Engineer: What surface does the binder cover on this bacterial Nudix hydrolase domain-containing protein? Here are the sequences.

Target: MTAVLAAGCVLWRRCPGPGEAAVEVAVVHRPKYDDWSLPKGKLKRGEPAEAGAVREVLEETGMTCRLGPFLATVRYVLADGRTKEVRYWAAEATGGTFVPNREVDAVRWLPPRAARGLLTQERDVQLVAALVGVLGEG

Starting binder: NSLSPETQAAIYEVMIDVLIDMARVSYRQLRELEESGSKDEAEAERLRRTIAHLGGMIERVERELRAVQ

This is the structural model for those sequences.
Amino acid sequence: MTAVLAAGCVLWRRCPGPGEAAVEVAVVHRPKYDDWSLPKGKLKRGEPAEAGAVREVLEETGMTCRLGPFLATVRYVLADGRTKEVRYWAAEATGGTFVPNREVDAVRWLPPRAARGLLTQERDVQLVAALVGVLGEG
Amino acid sequence: NSLSPETQAAIYEVMIDVLIDMARVSYRQLRELEESGSKDEAEAERLRRTIAHLGGMIERVERELRAVQ
């Protein structure tokens, strides 16, 4: 009833260069927390979670995307006692340009292994692992 | 995993709204920089390129939205 609802993505792109790494994932730097995380944000009233996920990706990374498989729901308790519930999808970037904004001042595109090493929260590390799993399955 | 037509249209509409807002903000920033007499030509050029990219993205997403309506 009092949960904060949010949506986000593990945003990925195909890397066409030489070598074994086929994909990169986007990680965002949030100056407020001085951390590296995945793009996400609160849903607006009545907003479908899928649309909110795409909106937050675009607002924070500047990338349009094609929404792919659902990955997970992550729940945790905020400092004020409310539960935050974030639904995450895989999302393939389809184009764009990063525009620094109030929430995010940098975006990095990294192979999954490097992204997992940079991400501040273990829950985000697990989401990147989940992305790799669904991409390998198909 | 498949999206309903209503959800897909909502996604495209949200993208367009966000892109237009980003373009308006970038254009305002460029105007402010130019009106101040600022010498930061690198920032002005970045803003011009950003506005151009956003315009192209808006056109593309509008085309995609029409294709699903």
């Amino acid at each position: 009833m009092t949960a904060v609802l949010a949506a986000g993505c593990v945003l990925w792109r195909r890397c066409p260069g030489p070598g074994e790494a086929a994909v990169e994932v986007a990680v965002v730097h949030r100056p407020k927390y001085d951390d590296w995380s995945l793009p996400k944000g609160k849903l607006k009233r009545g907003e479908p979670a899928e649309a909110g996920a795409v909106r937050e990706v675009l607002e924070e990374t500047g990338m349009t995307c094609r929404l792919g498989p659902f990955l997970a729901t992550v729940r945790y308790v905020l400092a004020d006692g409310r539960t935050k519930e974030v639904r995450y999808w895989a999302a393939e970037a389809t184009g764009g340009t990063f525009v620094p904004n109030r929430e995010v001042d940098a975006v990095r595109w990294l192979p999954p292994r490097a992204a997992r090493g940079l991400l501040t929260q273990e829950r985000d590390v697990q989401l990147v692992a989940a992305l790799v799993g669904v991409l390998g399955e198909g | 995993n498949s999206l309903s037509p209503e959800t897909q249209a909502a996604i495209y509409e949200v993208m367009i709204d966000v892109l237009i807002d980003m373009a308006r903000v970038s254009y305002r920033q460029l105007r402010e920089l130019e009106e101040s007499g600022s010498k930061d030509e690198a920032e002005a050029e970045r803003l011009r390129r950003t506005i151009a990219h956003l315009g192209g993205m808006i056109e593309r997403v509008e085309r995609e939205l029409r294709a699903v309506q």

Analyst: Binder helix 1 lies along the target helix from Glu50 to Glu59, while helix 2 reaches the target's strand residue Thr64 and the loop around Thr97. All structures and binding effects here are computed, not measured.

Engineer: Does T7I make the binder attach better?

Analyst: No, it is predicted to attach far less well. Thr7, in helix 1, rests against the target's Glu50. Isoleucine removes its hydroxyl, and no reliable pose emerges to explain the drop.

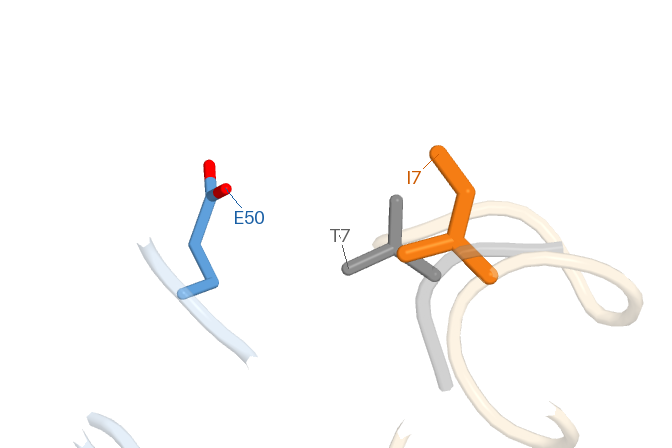
T7I overlaid on the earlier pose near Glu50, with the old side chain gray, the new one orange and target residues blue. In every panel, a dashed line is a polar contact in that particular model; the text goes by what most predictions agree on, which may be fewer bonds.

Engineer: Is M22Q/V61E at least as good as the best design so far?

Analyst: Yes, it roughly matches it in prediction, but isn't kept. In helix 1, polar Gln22 gives up methionine's contact with the target's Val99 and only grazes Leu58. Position 61, in helix 2, stays marginal to the target's Thr64.

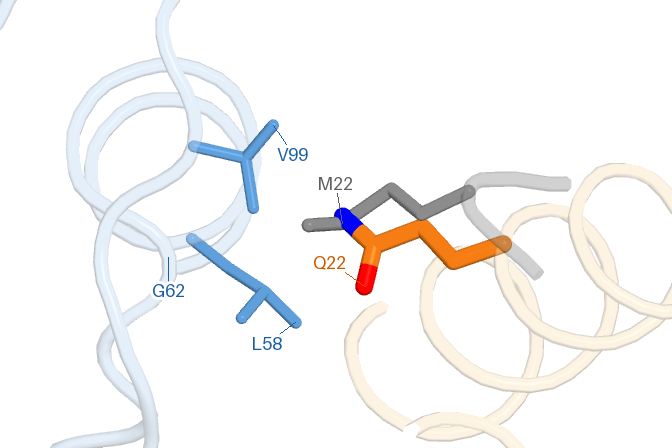
M22Q with target Leu58, Gly62 and Val99.

Engineer: How does T50L compare?

Analyst: Predicted binding is far worse. Thr50, in helix 2, skims the target's Val99. Leucine might seem a natural partner for valine, yet the mutant has no dependable pose.

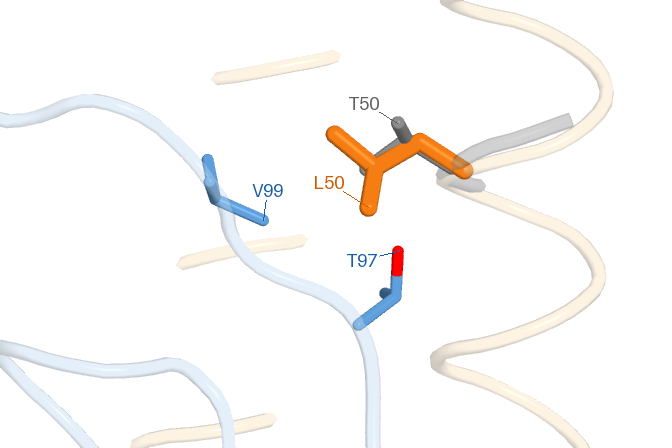
T50L overlaid on the earlier pose near target Thr97 and Val99.

Engineer: Does R60P improve attachment?

Analyst: No, predicted attachment is far poorer, with no settled pose. Arg60 hydrogen-bonds to the target's Thr64. Proline cannot supply that bond and probably distorts helix 2.

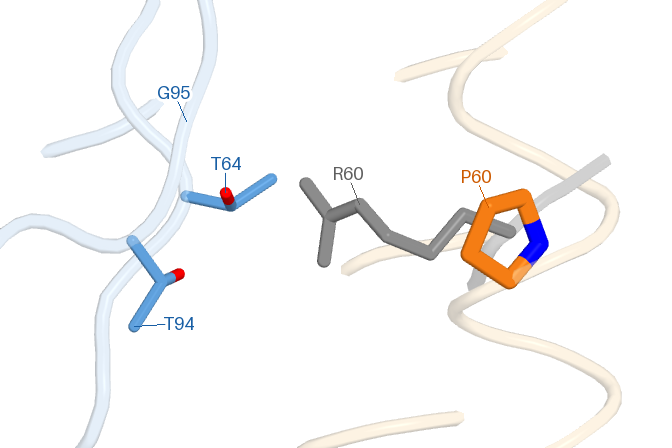
R60P with target Thr64, Thr94 and Gly95.

Engineer: Does R46E hold level with the best design so far?

Analyst: Yes, it is predicted to match it, though it isn't adopted. Arg46, in helix 2, only brushes the target's Pro100, which may be why reversing its charge matters little. Glu46 has no steady partner, while the binder's His53 gains a hydrogen bond to the target's Gly96 backbone.

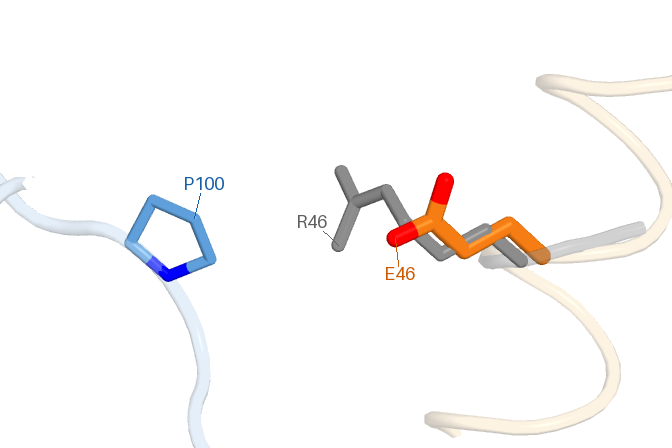
R46E with target Pro100.

Engineer: Where does I11V/R60D stand?

Analyst: Its predicted binding is far worse, and its pose uncertain. Ile11, in helix 1, nestles against the target's Glu50, Ala51 and Val54, and valine offers less bulk. Aspartate probably cannot replace Arg60's bond to Thr64. Either edit could be responsible.

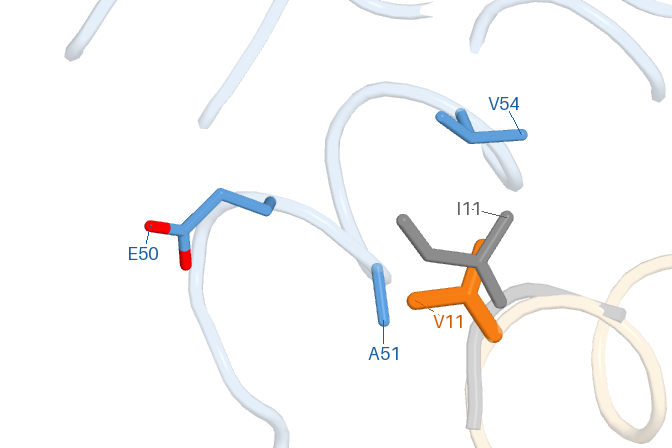
I11V overlaid on the earlier pose near target Glu50, Ala51 and Val54.

Engineer: Does L19S/S26V attach better?

Analyst: No, far less well in prediction, with no reliable pose. Both edits are in helix 1. Serine removes Leu19's hydrophobic contact with the target's Leu58, a plausible cost, but the edit at Ser26, which skims Val99, could also contribute.

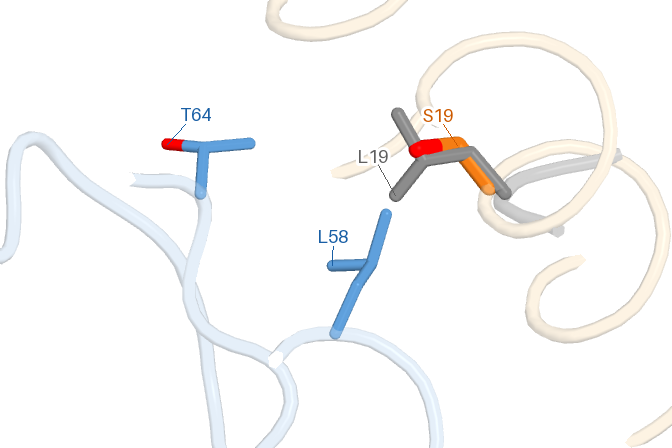
L19S with target Leu58 and Thr64.

Engineer: Does N1I at least equal the best design so far?

Analyst: No, it is predicted to fall far short. The pose becomes uncertain, although Asn1, at the binder's loop-like tip, has no steady target contact to lose. The contacts don't explain this.

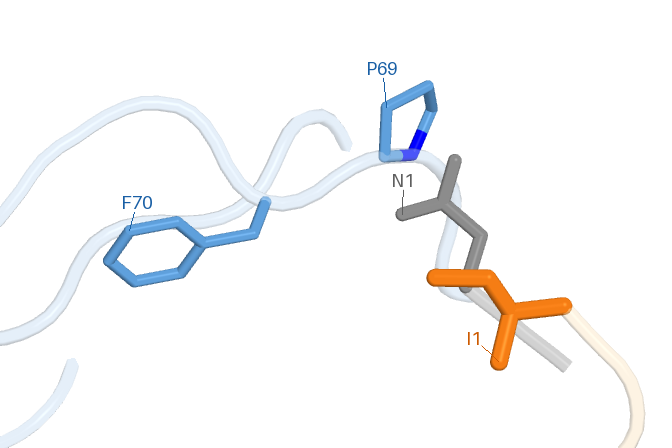
N1I overlaid on the earlier pose near target Pro69 and Phe70.

Engineer: How does H53E compare?

Analyst: It is predicted to bind far worse. His53, in helix 2, leans on the target's Thr97. Swapping its ring for an acid leaves this design without a dependable pose.

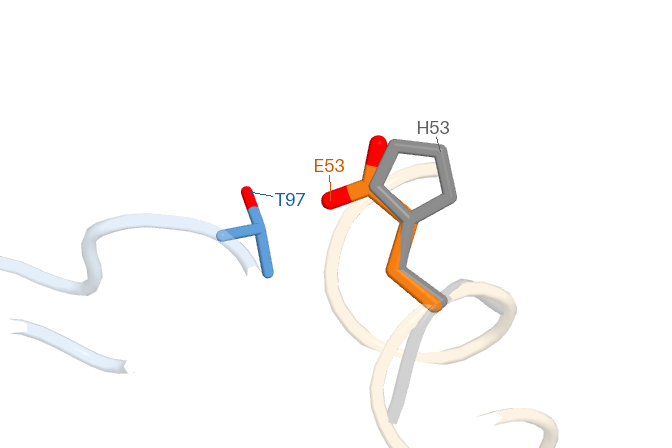
H53E overlaid on the earlier pose near target Thr97.

Engineer: Does M15W/V18Y strengthen attachment?

Analyst: No, predicted attachment is far weaker, with no settled pose. In mid-helix 1, Met15 meets the target's Val54, Leu58 and Thr64, and Val18 meets Arg55, Leu58 and Glu59. Large rings may crowd this close fit, though neither edit is isolated.

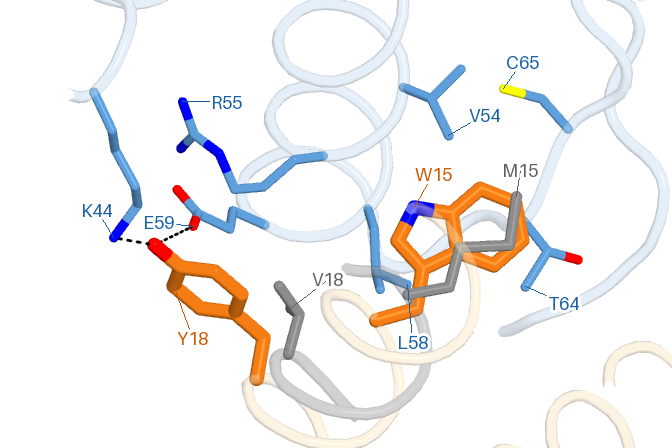
M15W/V18Y with target Val54, Arg55, Leu58, Glu59 and Thr64.

Engineer: Is V14A/V18A at least a match for the best design so far?

Analyst: No, it falls far short in prediction. Both helix 1 valines press against the target helix, sharing Arg55, whereas the alanines scarcely reach it. The binder's Leu3 also loses Glu50, and Arg60 its bond to Thr64. Trimming both probably loosens the whole fit.

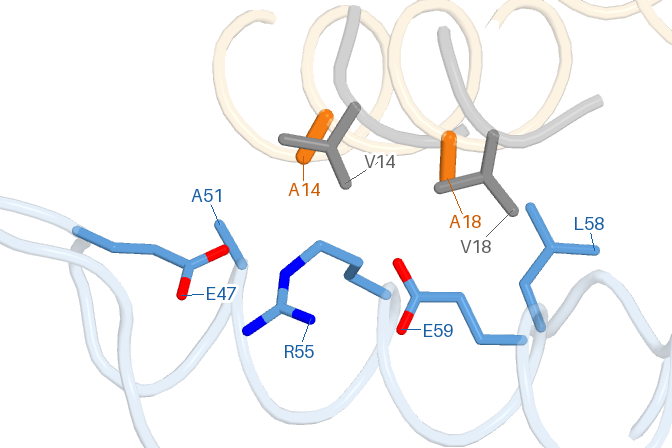
V14A/V18A with target Ala51, Arg55, Leu58 and Glu59.

Engineer: How does M22Q fare alone?

Analyst: Predicted binding is worse. Again, glutamine abandons the target's Val99 and only grazes Leu58, suggesting that methionine's hydrophobic contact is useful. V61E apparently offsets this in the earlier pair, though the contacts don't show how.

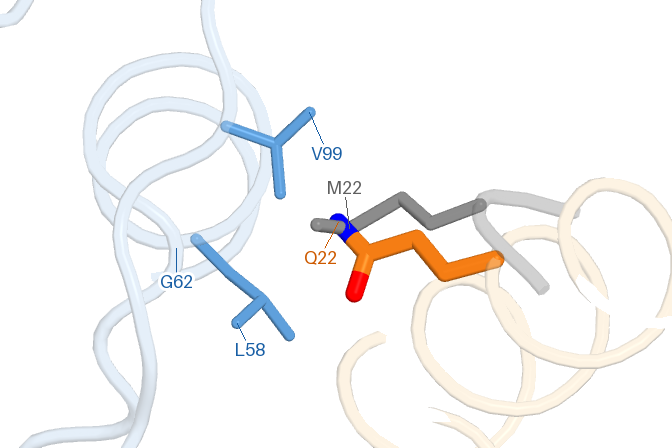
M22Q with target Leu58, Gly62 and Val99.

Engineer: Does V14L/V61M attach better?

Analyst: No, it is predicted to attach far less well. Leu14 adds the target's Ala51 to its Arg55 contact, and Met61 settles against Thr64. But the binder's Leu3 loses Glu50 and Leu67, and Ile11 loses Glu50. The added bulk may lever that end away.

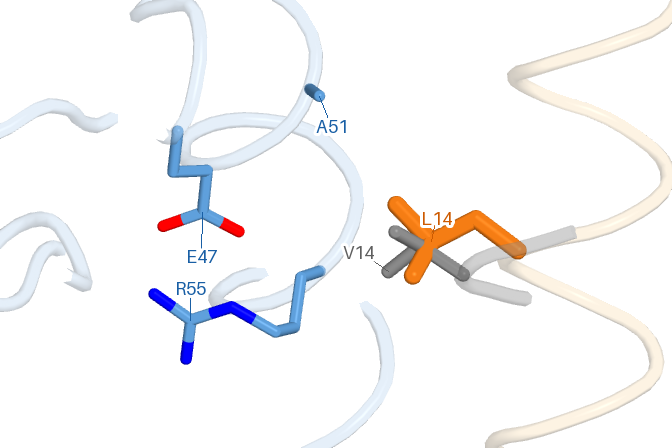
V14L with target Glu47, Ala51 and Arg55.

Engineer: Does D21R/T50H at least match the best design so far?

Analyst: Yes, it surpasses it in prediction and takes its place. Asp21, in helix 1, has no steady partner, but Arg21 forms a salt bridge with the target's Glu59. His50 rests on Val99, which threonine only skims. The binder's Met22 shifts from Val99 to Leu58, Met57 gains Thr64, and His53 loosens from Thr97. Both new side chains plausibly help, but the credit can't be divided.

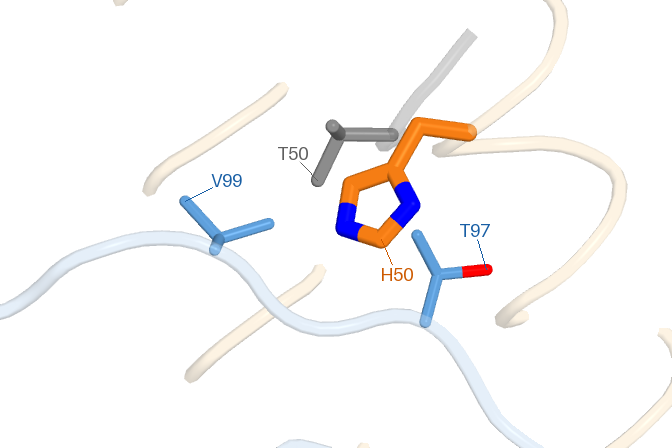
T50H with target Thr97 and Val99.

Engineer: How does H53E compare on this background?

Analyst: It is predicted to bind better and becomes the best design so far. Here His53 only brushes the target's Gly96 and Thr97, whereas Glu53 lies against Gly96 and hydrogen-bonds to Thr97. The same edit fares far worse in the starting design, so D21R/T50H probably positions the binder to use it.

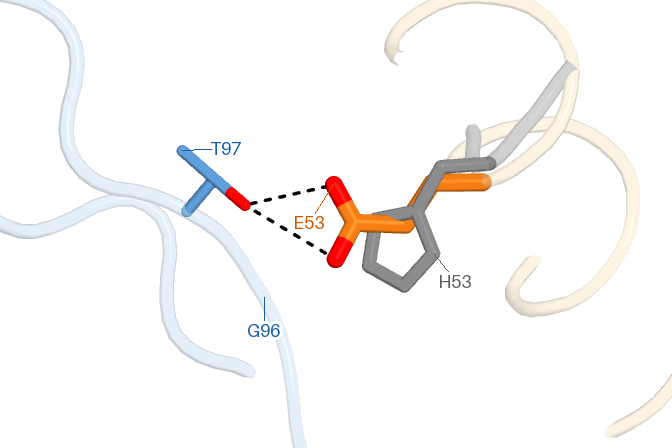
H53E with target Gly96 and Thr97.

Engineer: Does adding M57L improve attachment?

Analyst: No, predicted attachment is about as before, so methionine stays. In helix 2, Met57 spans the target's Thr64 and Gly96, while leucine meets Gly95 instead. Either hydrophobic side chain seems to serve.

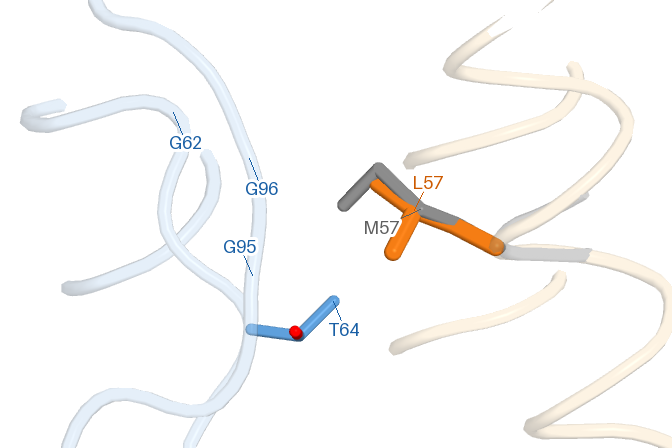
M57L with target Thr64, Gly95 and Gly96.

Engineer: Does T7I/V14A keep up with the best design so far?

Analyst: Yes, it is predicted to match it, but isn't carried forward. Ile7 keeps the contact with the target's Glu50. Ala14 only grazes Ala51 and Arg55, while the binder's Val18 picks up Arg55, perhaps compensating. The binder's Arg21 also nears the target's like-charged Lys44. Both edits appear in much poorer mutants earlier, so context evidently matters.

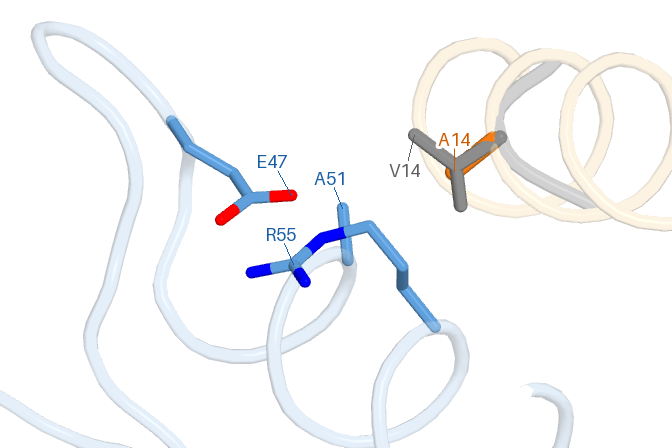
V14A with target Glu47, Ala51 and Arg55.

Engineer: Which design is best overall, and what does this target want?

Analyst: The D21R/T50H/H53E design, with a confidently modelled interface and far better predicted binding than the start: NSLSPETQAAIYEVMIDVLIRMARVSYRQLRELEESGSKDEAEAERLRRHIAELGGMIERVERELRAVQ

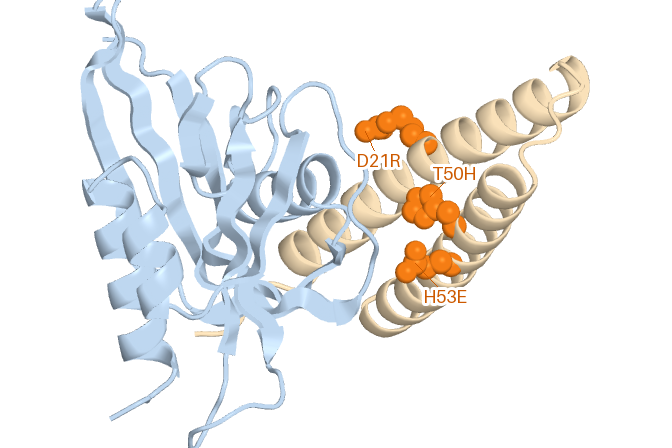
The final complex, with the target pale blue, the binder pale orange and the changed side chains as orange spheres.

The predictions favor medium-sized hydrophobic side chains at binder positions 11, 14, 15, 18, 19 and 22, covering the target helix around Val54 and Leu58, with Leu3 and Thr7 beside Glu50. They favor Arg21 opposite the target's Glu59 together with His50 against Val99 and, once those are present, Glu53 bonding to Thr97. Position 57 takes methionine or leucine, and Arg60 supplies a hydrogen bond to Thr64.

They argue against proline at 60, leucine at 50, and paired aromatics at 15 and 18 or alanines at 14 and 18. Extra contact is also suspect when it comes with losses elsewhere along the interface.